# Nanobody variants against archaeal ribosomal protein eS17

The target was the archaeal small ribosomal subunit protein eS17: MGRIKTALIKRVTNELVEKHKDSFTKDYEENKAIVENFADIPSKKLKNIIAGYVTRLVKNTKEI

The starting nanobody (VHH), numbered sequentially along the chain: QVQLQESGGGLVQPGGSLRLSCAASGFTFSDYTMSWVRQAPEKGLEWVSTISRSGDRTYYKDSVKGRFTVSRDNAKNTLYLQMNSLKPEDAAQYYCARTLIYIRSGEQPEIDLRGQGTQVTVSS

Backbone model:
């Protein structure tokens, strides 16, 4: 069902983390709720995908 | 079957006003964030305004704040853009857009459907 472009997901993820890096955590379930505070995403599937990418990016960025 | 149809464009003098409408059909309008975008000759698509599903949150490009008002009527499946104090730089083809993602601090919604547009011309 509906293939979502990886480039769109990565672009949105980078913007969310750049603008709100202090708000996101390393926890996926927390980030699902936090994404809704900063973005309107009607599709639940798309929201969950973006929260996962945000979580991974935060883990990689805060590691060092 | 899924369709957005803009209307209300026209020719106005600088300082004038126009009200654009967008009729939505074929989908549940109240479930979607909606945006207005515009395109002038030799320019890319430019974001103008976004409105949340219920209409309780509205967002504007800085250059139109205070002059443009976005609104929606979910009972009529219609999106509106009231444009006041129009300037020559506002002249463009205006598109109603169903928005897939809108980052509230950003100015570039991700769009999955737009209409054919309505022309706004500003000249003396």

Every structure and every effect on binding below came from a computer prediction, and none was measured.

## The CDR3 loop

The first candidate was I103N+R104I, and the takeaway was that predicted binding deteriorated. In the parent (the best design so far), binder I103 lay against target V12, E15 and L16, while binder R104 hydrogen bonded to the target backbone at E36, N37 and F38 and formed a salt bridge with D40. The candidate could not be placed reliably on the target. A polar asparagine may have suited the V12 and L16 patch poorly, but the two replacements were not separated.

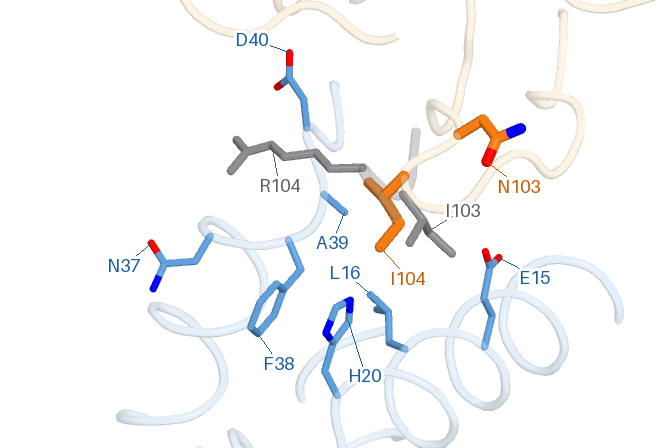
Binder I103N+R104I near target E15, L16, F38 and D40, with old side chains in gray, new ones in orange and target residues in blue. In every panel, a dashed line is a polar contact in that particular model; the text follows the consensus of the predictions, so the two can differ.

S105G greatly improved predicted affinity for the target. Binder S105 had touched target K19 and hydrogen bonded to it through the backbone, whereas glycine kept no steady contact, so the contacts did not explain the gain. Glycine can adopt backbone angles that are awkward for other residues, which perhaps eased strain in the loop. This candidate became the parent.

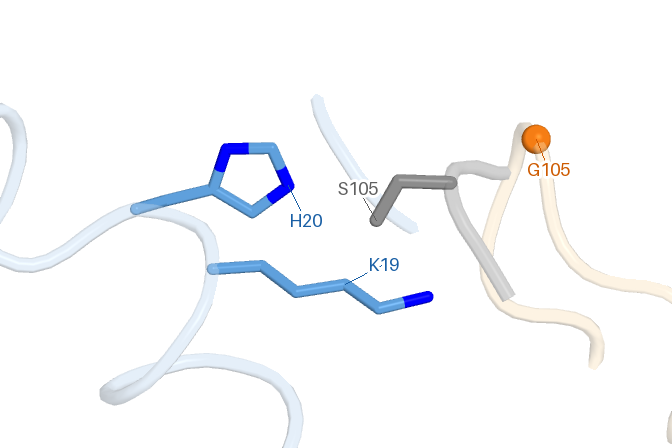
Binder S105G beside target K19 and H20.

Against that parent, E110W was predicted to make a poorer binder. Binder E110 had rested on target L8 and V12 and formed a salt bridge with R11. Tryptophan kept the first two contacts but could not pair with the arginine's charge, a likely reason for the decline. Elsewhere, binder L100 picked up target M1, and binder I101 lost target I50.

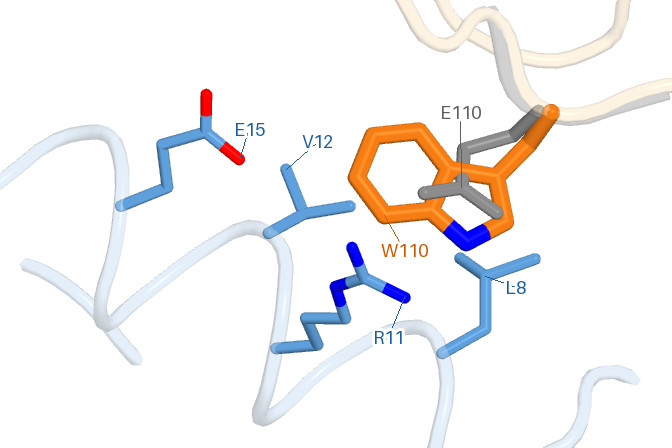
Binder E110W with target L8, R11, V12 and E15.

L100F came out as a large predicted regression from the parent. Binder L100 had only grazed the target, whereas phenylalanine pressed on target P42 and L46. Hydrogen bonds appeared from binder T33 to target D40 and from the backbone of binder R104 to target H20. However, binder T33 and R53 lost their packing on target P42, and binder R57 lost its salt bridge with target D40. The larger ring may have pushed the neighboring loops out of position.

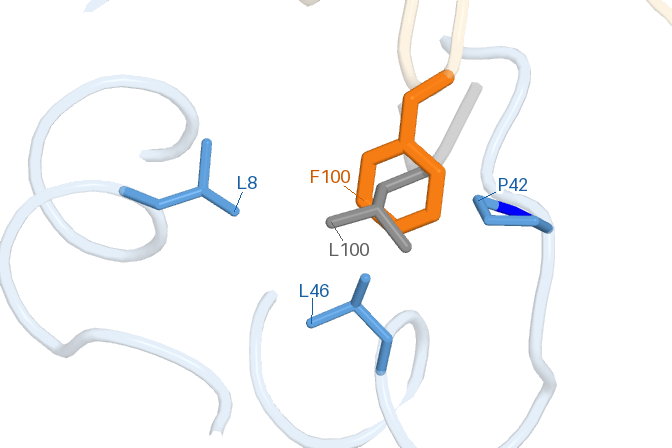
Binder L100F near target L8, P42 and L46.

## Around the target's A39 to P42 loop

For S52A+Y59N, both in CDR2, the modelled interface was likely about equal to the parent's. Binder S52 had brushed target D40 and binder Y59 had hydrogen bonded to it. Neither new residue held a steady contact, and binder T33 also came off target P42. Both hydroxyl groups therefore seemed dispensable here, though the pair was not carried forward.

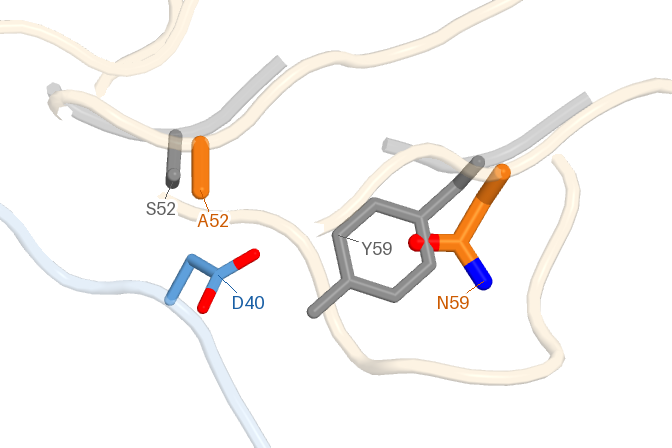
Binder S52A+Y59N around target D40.

The upshot of Y32R+I101M was that predicted binding deteriorated sharply. Binder position 32 in CDR1 skimmed target P42 before and after. Binder M101 kept the isoleucine's contacts with target V12, I41, L46 and I50 and added L8, while binder L100 gained packing on target L46 and binder Y59 lost its hydrogen bond to target D40. These contacts did not account for so large a drop. The longer, more flexible methionine or the new positive charge could have been responsible.

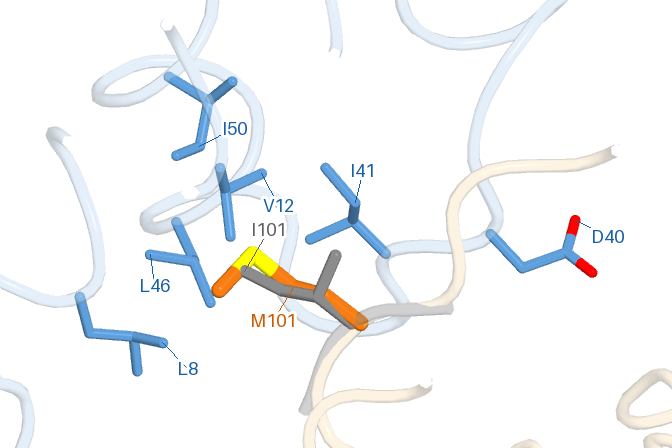
Binder I101M among target L8, V12, I41, L46 and I50.

Y102L+R104I weakened the affinity expected for the target. Both backbone-to-backbone hydrogen bonds survived, from binder 102 to target D40 and from binder 104 to target F38. The isoleucine lay on target F38 and A39 but gave up the arginine's polar links to E36, N37 and D40. Target D40 also traded a hydrogen bond from binder Y59 for one from binder T33. Losing the tyrosine ring may have mattered, although this pair alone could not show which replacement was costly.

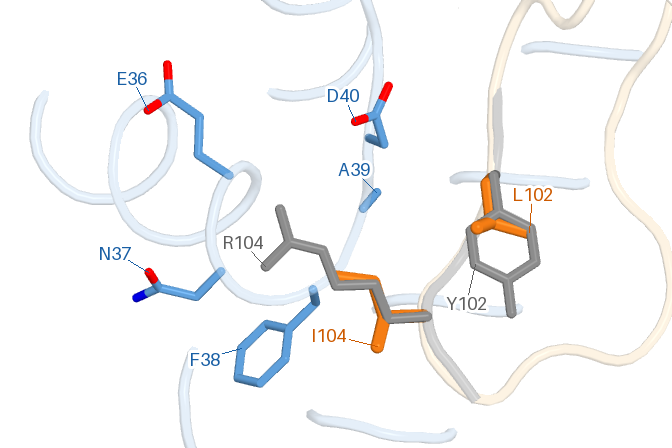
Binder Y102L+R104I along target E36 through D40.

## The hydrophobic face of the target's helices

Compared with the parent, I101V+I103L was predicted to make a better binder. Binder V101 still met target V12 and I41 but no longer reached L46 or I50, and binder L103 stayed on target E15 and L16 while releasing V12. Both side chains remained hydrophobic, so a plausible reading was that their shapes let CDR3 sit more comfortably despite touching less. Neither could be credited alone, and both joined S105G in the new parent.

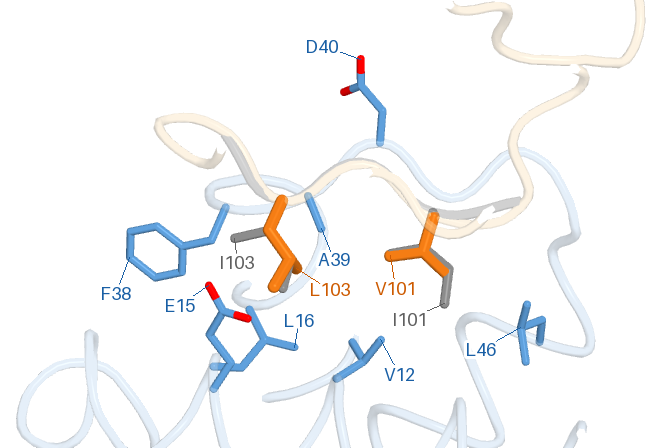
Binder I101V+I103L with target V12, E15, L16 and L46.

## CDR1, CDR2 and CDR3 facing target D40

S52K marked a large regression from the parent in predicted binding. Binder S52 had scarcely reached target D40, and lysine settled against it without forming a salt bridge. A positive charge beside an aspartate sounds attractive, but a long, charged side chain may have been hard to fit or to strip of water at this spot.

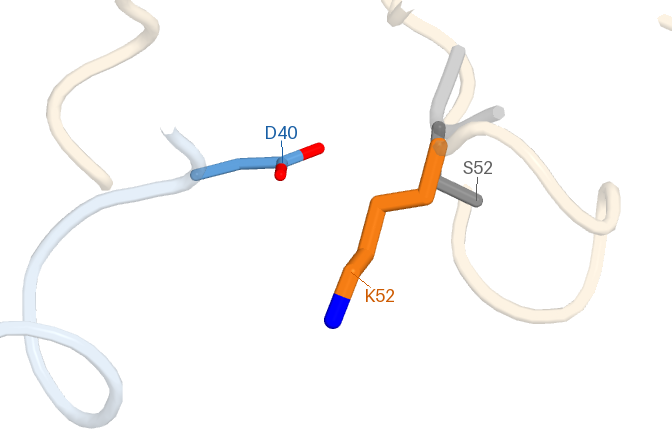
Binder S52K next to target D40.

With S52G, the computed interface was likely on a par with the parent's. Glycine, like serine, had only glancing contact with target D40. Together with the alanine and lysine candidates, this suggested that small size mattered more than a hydroxyl at binder position 52. The parent kept its serine.

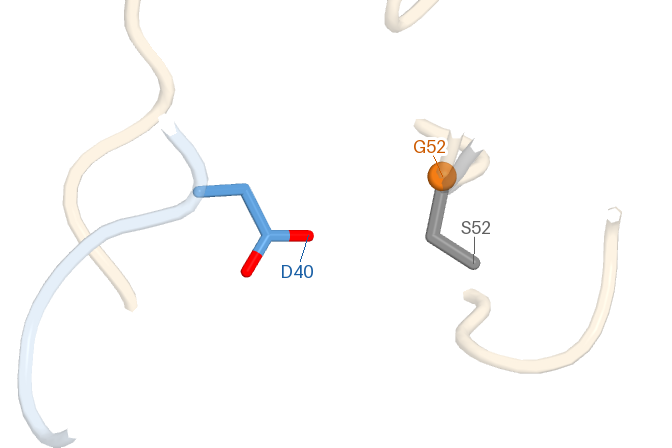
Binder S52G next to target D40.

For R104S+E110P, the takeaway was a steep fall in predicted binding. In the parent, binder R104 held target E36, N37, F38 and D40, and binder E110 held target L8, V12 and R11. No dependable bound arrangement emerged for the candidate. Removing both salt-bridging side chains, or restricting the CDR3 backbone with proline, might have been the cause.

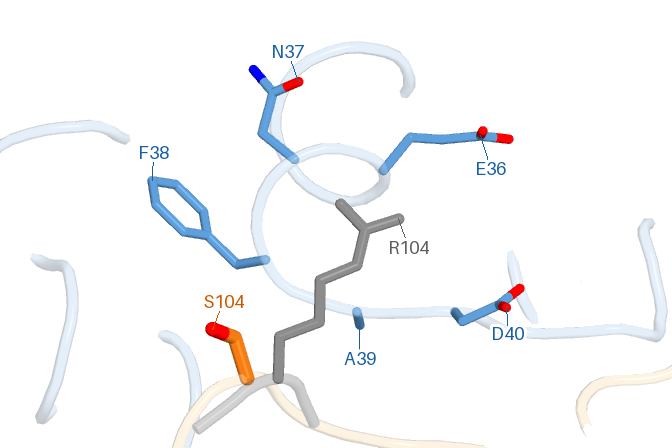
Binder R104S alongside target E36 through D40.

D31F+T33Y, both in CDR1, lowered predicted affinity for the target. Binder position 31 stayed at the fringe of target P42. Binder Y33 kept the threonine's packing on target P42 and added packing and a hydrogen bond with D40. The contacts looked richer and did not explain the loss, though two new aromatic rings may have been more bulk than this loop could accommodate.

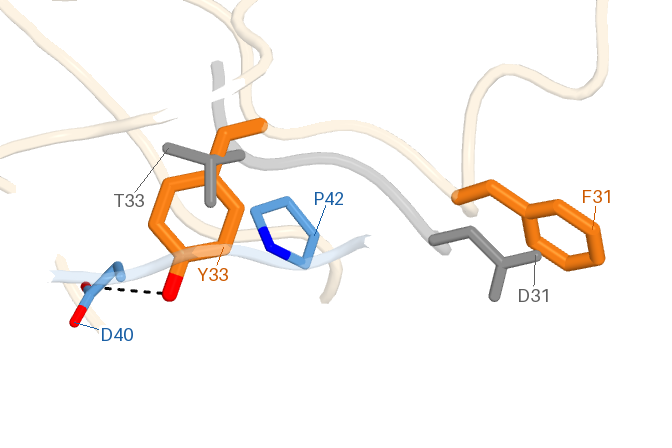
Binder D31F+T33Y near target D40 and P42.

Set against the parent, S52R+L100F was predicted to make a much poorer binder. Binder S52 and L100 had both touched the target only lightly around D40, and with the replacements the complex was too uncertain to read contacts from. The result was consistent with crowding, since S52K and L100F had each fared badly alone.

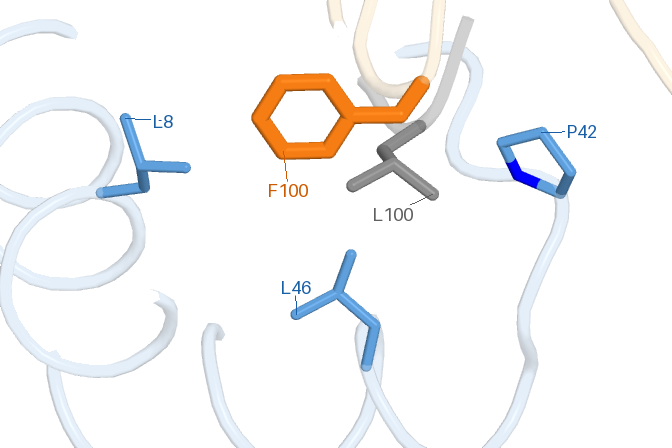
Binder L100F with target L8, P42 and L46.

## The backbone pairing and its surroundings

Y102V was a large step down from the parent in the prediction. Binder Y102 had paired its backbone with that of target D40, and the valine candidate found no convincing placement. Valine has the same backbone groups, so the side chain evidently mattered too. The tyrosine ring may have helped hold CDR3 in the shape needed for pairing, which would also fit the earlier candidate containing Y102L.

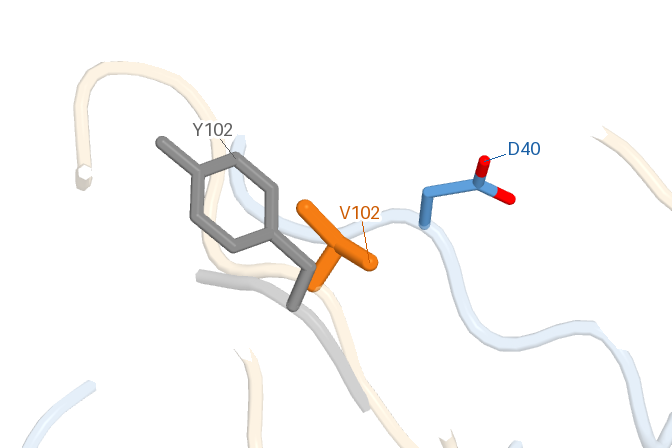
Binder Y102V beside target D40.

The predicted interface for R104T was likely about as good as the parent's. Threonine lost the arginine's links to target E36, N37 and D40, but kept the backbone pairing and packing with F38 and added another hydrogen bond to that residue's backbone. Binder T33 gained packing and a hydrogen bond with target D40, perhaps compensating. The salt bridge thus appeared optional, and the parent stayed unchanged.

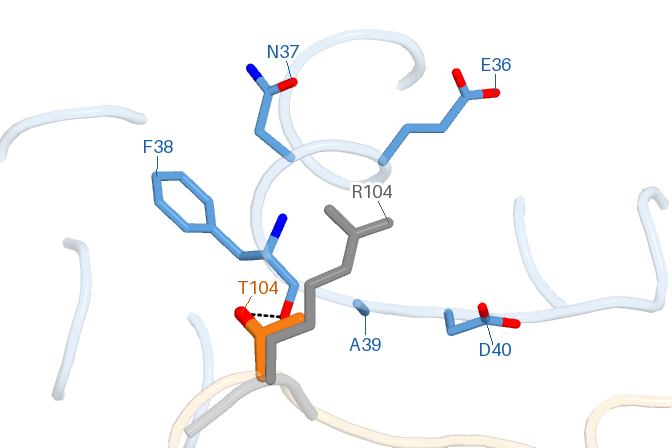
Binder R104T along target E36 through D40.

The bottom line for L100W was much weaker predicted binding. Binder L100 had sat loosely beside target L8, D40, I41, P42 and L46, and tryptophan left no trustworthy model of the complex. As with phenylalanine, the likely lesson was that light contact did not mean there was room for an aromatic ring.

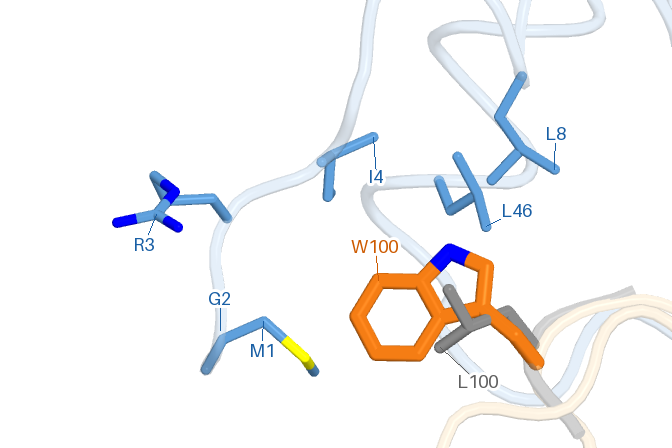
Binder L100W near target M1 through I4, L8 and L46.

R53D+R104I improved predicted affinity for the target. Binder R53 in CDR2 had leaned on target P42, which aspartate hardly reached. Binder I104 dropped the arginine's polar side-chain links, kept the backbone pairing with target F38 and packed against F38 and A39, while binder T33 gained a hydrogen bond to target D40. A beta-branched isoleucine may have suited this strand-like pairing, and less positive charge may have suited a lysine-rich target. R104I had also appeared in two losing pairs and was never tried alone, so the gain belonged to this combination, which was carried forward.

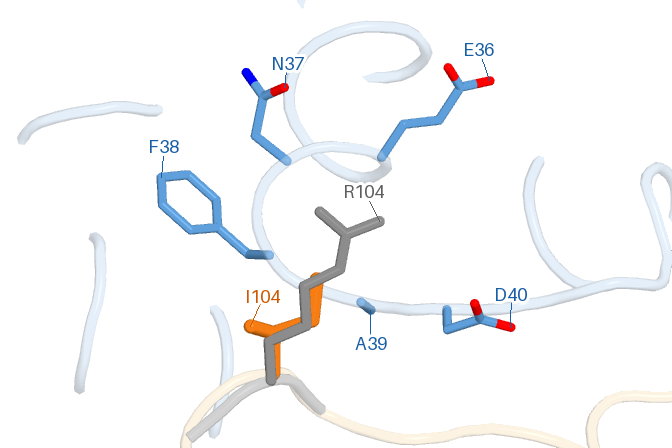
Binder R104I along target E36 through D40.

## The whole interface

The best design overall carried R53D+I101V+I103L+R104I+S105G. It was predicted to bind far better than the start, with a confidently modelled interface.

Its sequence: QVQLQESGGGLVQPGGSLRLSCAASGFTFSDYTMSWVRQAPEKGLEWVSTISDSGDRTYYKDSVKGRFTVSRDNAKNTLYLQMNSLKPEDAAQYYCARTLVYLIGGEQPEIDLRGQGTQVTVSS

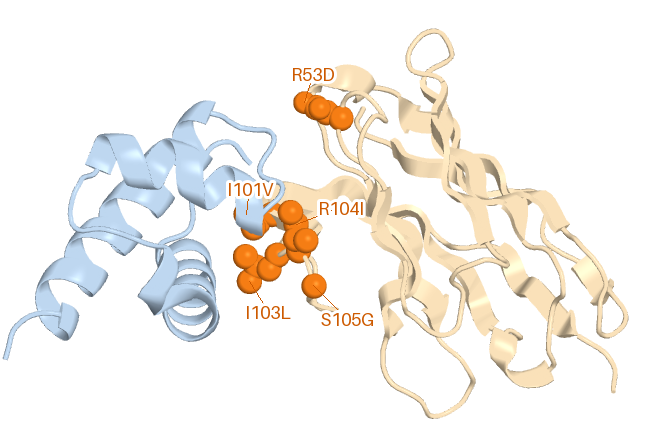
The whole final complex, with the target in pale blue, the binder in pale orange and side chains that differ from the start as orange spheres.

The predictions favored a binder whose CDR3 paired backbone to backbone with the target, through binder 102 at target D40 and binder 104 at target F38. Position 102 did best as tyrosine. Position 104 accepted arginine or threonine, and isoleucine alongside R53D. Aliphatic side chains flanked that pairing, with binder V101 on target V12 and I41, and binder L103 on target E15 and L16. Binder E110 supplied a negative charge for target R11, and the small, polar binder T33 met target D40 and P42. Glycine was strongly preferred to serine at binder 105, even without a steady contact.

The changes to avoid, by the same predictions, were aromatic rings at binder 100, long basic side chains at 52, valine in place of tyrosine at 102 and giving up the glutamate at 110. Asparagine at 103, methionine at 101, arginine at 32 and added aromatics in CDR1 were also suspect, though each was seen only in a pair. Overall, the modelled target favored compact side chains around an intact backbone pairing over larger ones that touched more of its surface.